The target is the ATPase subunit of the glycine betaine/L-proline ABC transporter from Enterobacteriaceae.

Target sequence: MQAGDVTDQQPTITVQRSTPLQEAFATMDDNDMRSVTVVDEDGKPLGFVKRREARGATGRCEEMLHTFKVTGKAEENLRVVLSKLYEHNTVWMPIVDEEGRYSGEISQDYIADYLSSGRTRRRLNP

Starting binder sequence: HKLSLKELKIKVDMISILIYQVVEAYENGDSEKKFDSLLSEYRRTYREVAASDPDAVDSEPYGLH

Modelled complex:
Amino acid sequence: MQAGDVTDQQPTITVQRSTPLQEAFATMDDNDMRSVTVVDEDGKPLGFVKRREARGATGRCEEMLHTFKVTGKAEENLRVVLSKLYEHNTVWMPIVDEEGRYSGEISQDYIADYLSSGRTRRRLNP
Amino acid sequence: HKLSLKELKIKVDMISILIYQVVEAYENGDSEKKFDSLLSEYRRTYREVAASDPDAVDSEPYGLH
């Protein structure tokens, strides 16, 4: 199984580097997100903003970025993904295409949910 | 109930080990019992960490599913 198999099942929500932090907070709040990936005008991931820090904050997302420790590719298998997350002391990372553009996110919990759903589908469709 | 910083680090490391074993069990076609047991242990450990220090897992966009 590859990272792309997991990310294809997840909605992707990002904000722009110039997006006001109040708008990023509203986006995260409306979608029950703890953080949101910030992209540049070419769609490349710059970092992320946390909901807690955006609450009541002024300025633009680019002024409050947390940096990614690592990025992954859609064709990487899940064991490689998990090894990279562990090696870089993170529980999630963005997935990028060959041009480095954001194409989704993967986390330990997304993998767990995806695999749990796969087992359920096998039972229903033997 | 709050975990110490040392206990938190150990449990965060356990989460990484458990989810790797979940993936391994799935890909190897291990029994449903083994897979469900590993997954349950992963989720229990994740919840303990999140309840004690949400910041330890706070960077995840959507949290526990």

Every structure and outcome here came from computation, and none was measured in an experiment.

Round 1 made two swaps in the starting binder, the initial reference: D36N and S59N. D36, in helix 2, had no steady partner, while S59, in helix 3, hydrogen-bonded to the target's S35 and W92 and lay against F48. The variant was predicted to bind about as tightly as the reference and was not kept. N59 lost the side-chain bond to W92 but retained the backbone bonds, suggesting that the hydroxyl was dispensable.

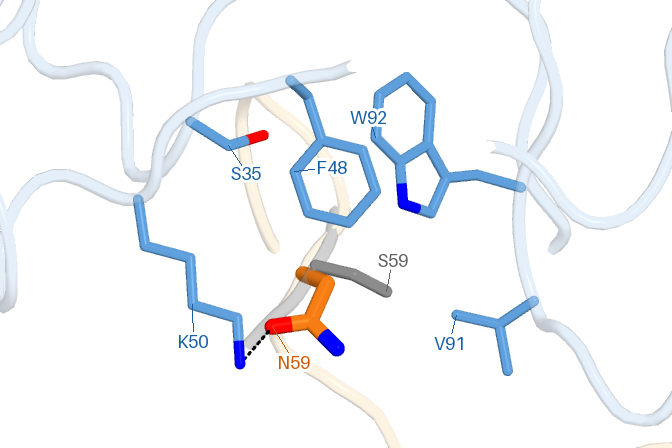
S59N near the target's S35, F48 and W92, with the old side chain gray, the new one orange and target residues blue. Each close-up shows one of several predicted models, with close polar atoms joined by dashes; some don't hold up in repeat predictions, and the text doesn't count them.

Round 2 combined S16I and R43G. S16, in helix 1, touched the target's Y86 and hydrogen-bonded to Q108; R43, in helix 2, formed a salt bridge with the target's D113. The prediction was a large reduction in binding. I16 still met Y86, but both polar links vanished and the binder shifted. Glycine also destabilizes helices, which may have added to the cost, though neither swap was tested alone.

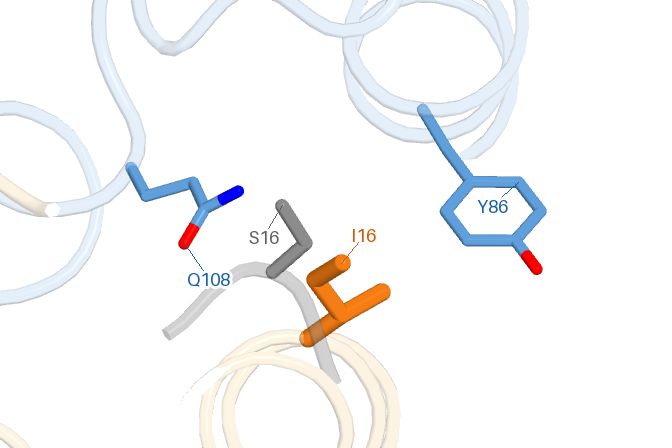
S16I beside the target's Y86 and Q108.

Round 3 paired D36L with L64E. D36 had no regular contact, and L64, in the binder's tail, rested on the target's D109. Predicted binding stayed level, and the reference stood. Neither new residue held a partner, and the binder moved, trading some contacts for others. The tail's leucine apparently contributed little in this arrangement.

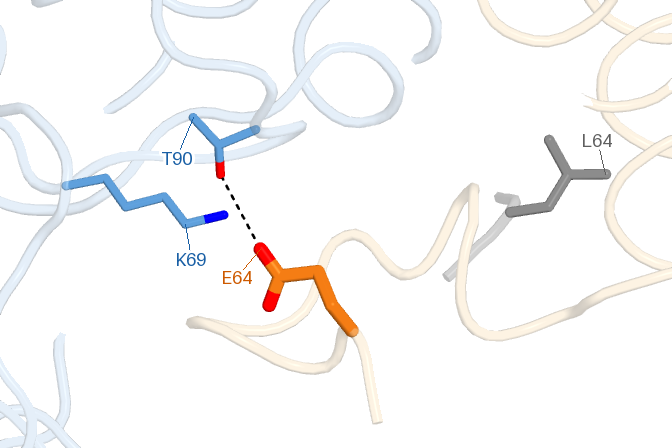
L64E near the target's K69 and T90, with the old binder laid onto the new pose.

Round 4 introduced E27R and L39G. E27, in helix 1, made a salt bridge with the target's R79, and L39, in helix 2, leaned on the target's A112. The variant was expected to associate far less readily than the reference. No reliable complex emerged, so its contacts could not be read. Placing a positive charge opposite R79 and replacing a helical leucine with glycine were both plausible causes.

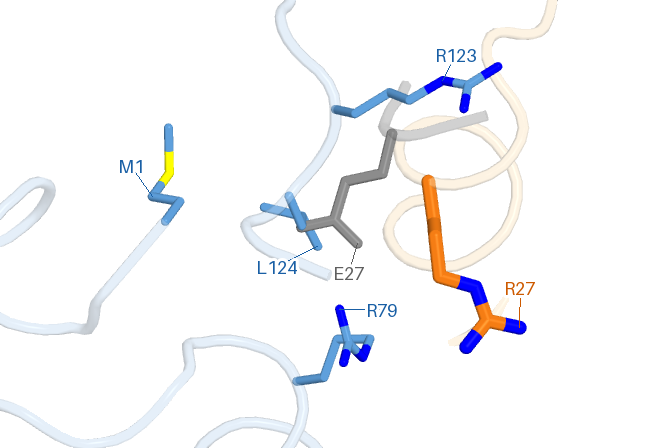
E27R with the target's M1, R79, R123 and L124.

Round 5 tried Y42M and G63L. Y42, in helix 2, covered the target's Q108 and A112 and hydrogen-bonded to the backbone of D109, which the binder's G63 only brushed. The swaps rendered the modelled binder much less sticky toward the target. M42 merely grazed Q108 and A112, and L63 found no lasting partner. Methionine lacks both a broad ring and a hydrogen-bond donor, a likely handicap here, although losing the flexible glycine may also have mattered.

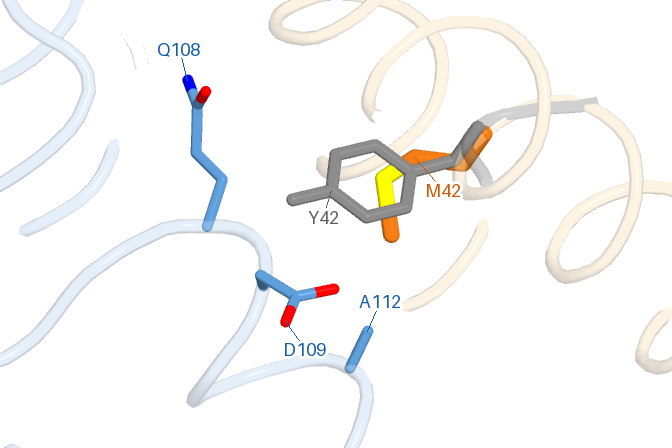
Y42M opposite the target's Q108, D109 and A112.

Round 6 brought A25L and Y42E. A25, in helix 1, lightly touched the target's R119, while Y42 spanned the target's Q108, D109 and A112. This variant was predicted to bind far less tightly than the reference, and it could not be placed with confidence. Glutamate removed the ring and would have brought negative charge near D109, a reasonable explanation, though a share for L25 could not be excluded.

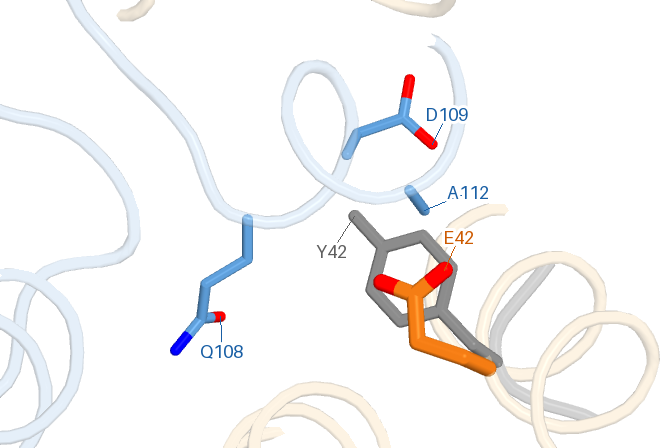
Y42E with the target's Q108, D109 and A112.

Round 7 tested Y20L and D58N. Y20, in helix 1, lay against the target's R79 and L82; D58, in helix 3, skimmed the target's R34, K50 and R52. The prediction was essentially no effect on binding, so neither swap was kept. L20 still met L82, and N58 remained peripheral. A smaller hydrophobic side chain seemed adequate at position 20.

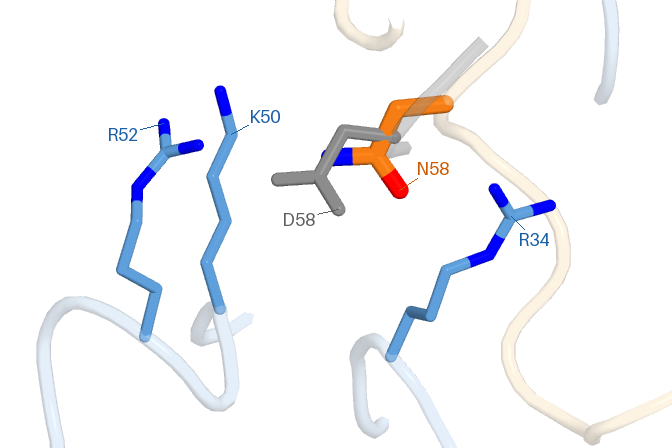
D58N near the target's R34, K50 and R52.

Round 8 joined S16G to D58Y. S16 contacted the target's Y86 and Q108, and D58 sat at the edge of the target's basic patch. Modelled binding held steady, leaving the reference in place. G16 gave up the hydrogen bond to Q108, and Y58 only brushed the target's R34 and V91. That bond was apparently expendable, so its loss alone was unlikely to explain round 2.

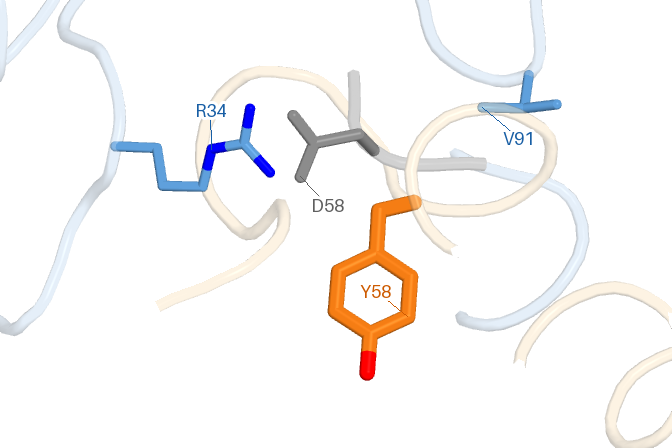
D58Y near the target's R34 and V91, with the old binder laid onto the new pose.

Round 9 combined V23P and E60A. V23, in helix 1, nestled against the target's L82 and L115. E60, in helix 3, touched the target's V91 and W92 and hydrogen-bonded to S107, close to the like-charged D109. The variant was computed to associate much less readily, and no dependable pose was found. Proline interrupts a helix's backbone hydrogen bonding, making V23P the likelier cause, but the contacts of E60 could also have counted.

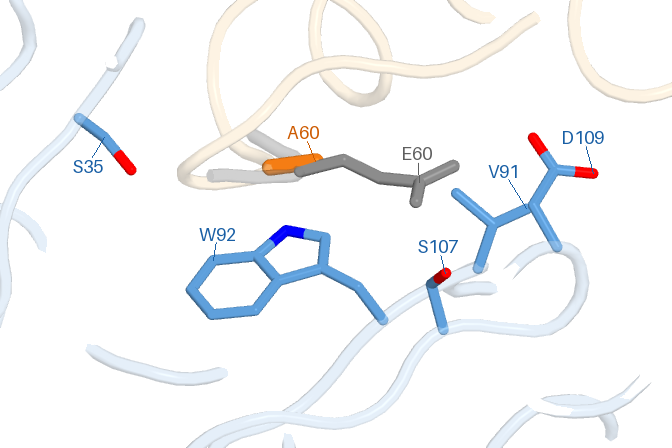
E60A among the target's S35, V91, W92, S107 and D109.

Round 10 made Y20R and D58L. Y20 rested on the target's R79 and L82, and D58 had only glancing contacts. The swaps left the binder no more or less sticky in the prediction and were dropped. R20 touched L82 and hydrogen-bonded to the target's S83, while L58 stayed marginal. Arginine's long aliphatic stem probably supplied the same L82 contact that tyrosine and leucine had.

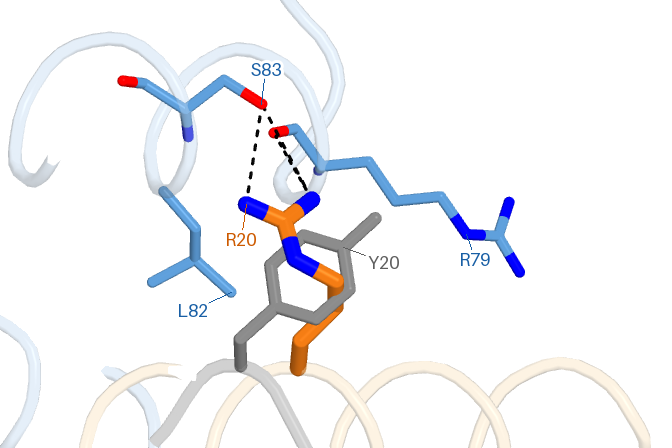
Y20R beside the target's R79, L82 and S83.

Round 11 introduced Y42W and P54S. Y42 lay over the target's Q108 and A112 and bonded to the D109 backbone; P54, in the loop before helix 3, just reached the target's R52. The variant was predicted to bind more tightly and became the reference. W42 covered Q108, D109 and A112 and hydrogen-bonded to Q108, whereas S54 had no steady partner. Tryptophan's wider ring and its NH donor offered the likeliest explanation, although removing proline might also have freed the loop.

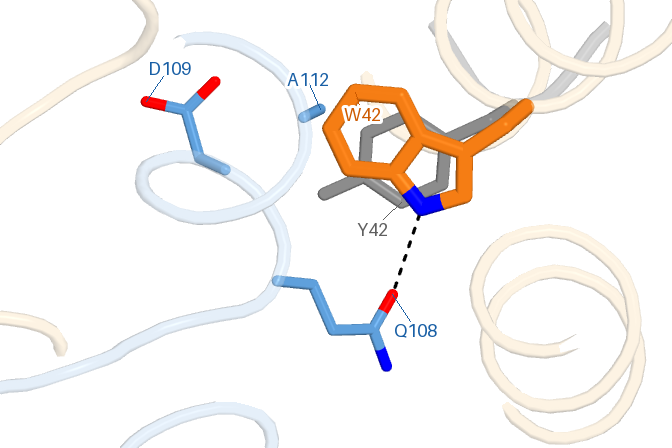
Y42W against the target's Q108, D109 and A112.

Round 12 tried E32Q and D58V. In the new reference, E32 in helix 2 formed a salt bridge with the target's R123, and D58 formed one with the target's R52. The predicted effect on binding was negligible, and the reference stood. Q32 only brushed the target's L124 and N125, while V58 settled on V91. Either the salt bridges were worth little, as is common near solvent, or new packing offset their loss.

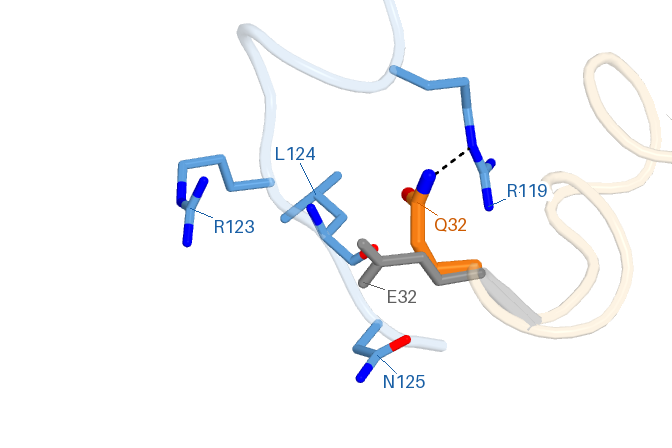
E32Q near the target's R119, R123, L124 and N125.

Round 13 paired S16H with P61L. S16 now touched only the target's Y86. P61, in helix 3, shared a backbone hydrogen bond with the target's R34 and lay against W92 and E105. Predicted binding rose, and both swaps entered the reference. H16 reached the target's L85 and Y86 and hydrogen-bonded to Q108. The pose shifted: L61 rested on the target's V91 and bonded to its backbone, while the binder's A50 and S52 bonded to R34. Histidine's polar ring and leucine's backbone NH, which proline lacks, could each have helped.

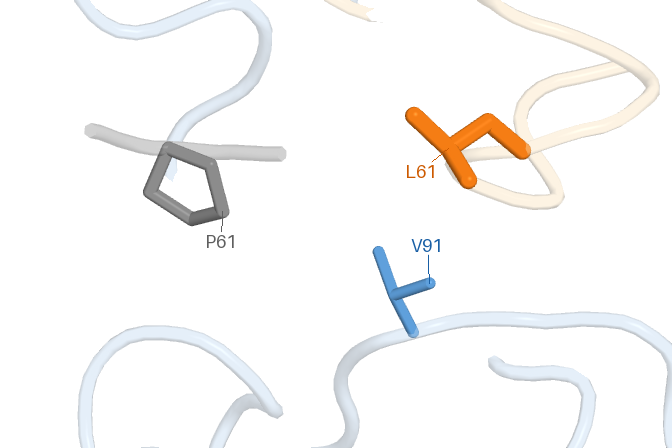
P61L beside the target's V91, with the old binder laid onto the new pose.

Round 14 made W42Y and L61W. W42 covered the target's Q108, D109 and A112, and L61 met the target's V91 through both side chain and backbone. The variant was expected to associate less readily than the reference and was set aside. Y42 hydrogen-bonded to D109 instead of Q108. W61 touched V91 without the backbone bond, and the binder's preceding loop lost bonds to the target's R34 and R52. The smaller ring at 42, the greater bulk at 61, or both may have been responsible.

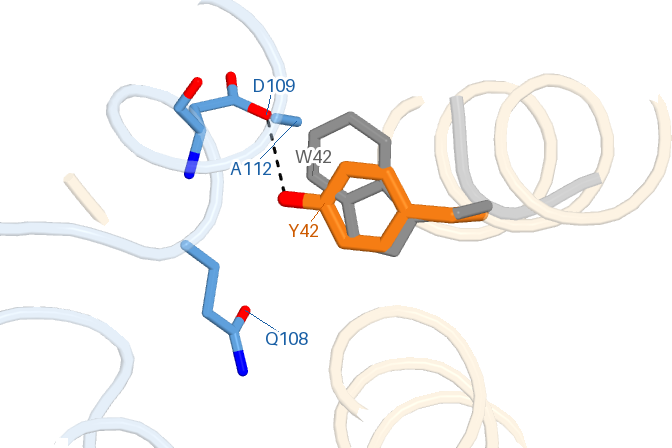
W42Y opposite the target's Q108, D109 and A112.

Round 15 tested Y62R and G63H. Y62, in helix 3, lay against the target's R34 and V91 and made backbone bonds to T90 and W92; G63 skimmed the target's K69, N89 and T90. The modelled binder was about as sticky as before, and the swaps were not kept. R62 formed a salt bridge with the target's E105 and bonded to S35 and T37, while H63 met M33 and Y110. However, the binder's L61 lost its backbone bond to V91, so the tail seemed to have exchanged one arrangement for a comparable one.

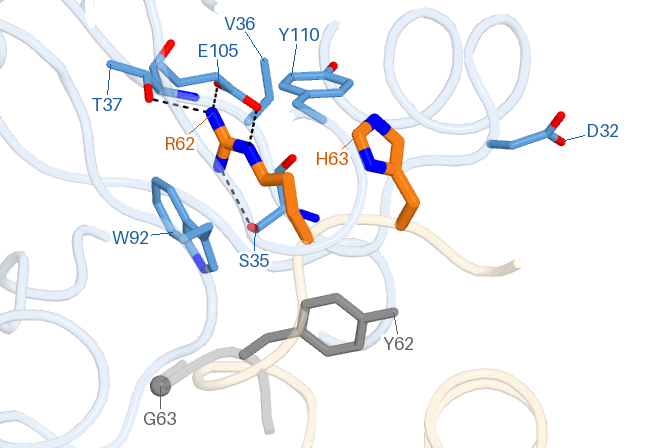
Y62R and G63H near the target's S35, T37, W92, E105 and Y110, with the old binder laid onto the new pose.

Round 16 combined D36N with L64M. D36 still lacked a partner, but L64 now sat among the target's R34, S35, F48, K50 and W92. The variant was predicted to bind about as tightly as the reference, which was retained. N36 made no steady contact, and M64 occupied nearly the same site as leucine. Either flexible hydrophobic side chain appeared to suit this partly aromatic surface.

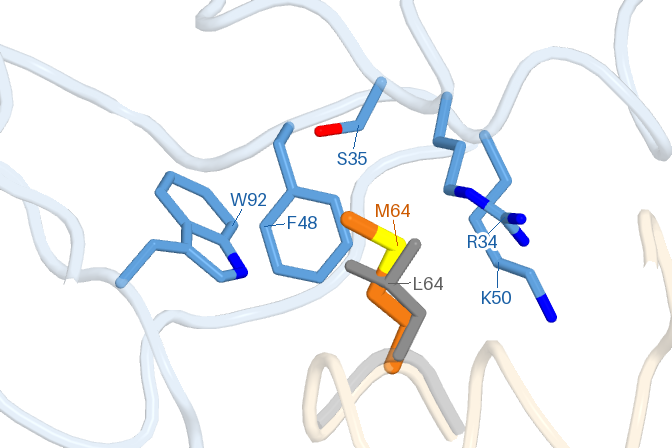
L64M among the target's R34, S35, F48, K50 and W92.

The best design overall came from round 13 and carried S16H, Y42W, P54S and P61L. Its modelled interface was confident, and it was predicted to bind far better than the starting binder.

Final binder sequence: HKLSLKELKIKVDMIHILIYQVVEAYENGDSEKKFDSLLSEWRRTYREVAASDSDAVDSELYGLH

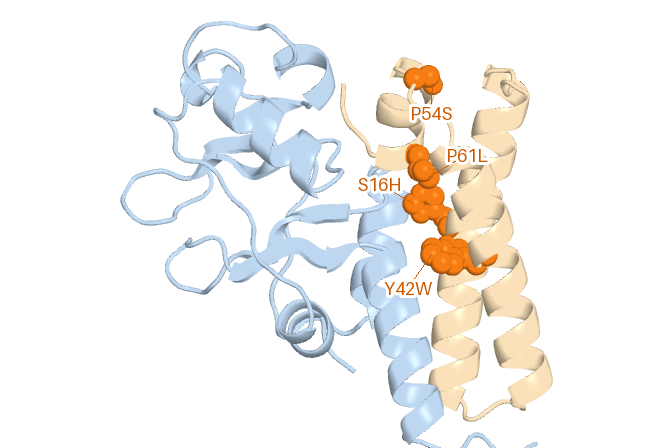
The whole final complex, with the target pale blue, the binder pale orange and the side chains that differ from the start as orange spheres.

Since every swap was made alongside another, the preferences of individual positions remained inferences. The predictions favored a large aromatic residue with a hydrogen-bond donor at binder position 42, preferably tryptophan, over the target's Q108, D109 and A112. They also favored histidine at 16, against the target's L85, Y86 and Q108, together with leucine at 61 on the target's V91. The best design kept the binder's hydrophobic I19, V23 and F35 along the target's L82 and L115, and the acidic E27 opposite the target's R79.

There was more latitude elsewhere. Binder position 20 accepted varied side chains that could reach the target's L82, position 64 took leucine or methionine on the target's F48 and W92, and the swaps tried at 32, 36 and 58 made little apparent difference. The predictions disfavored designs with methionine or glutamate at 42, isoleucine at 16, a positive charge facing the target's R79, proline at 23, or glycine at 39 or 43 in helix 2.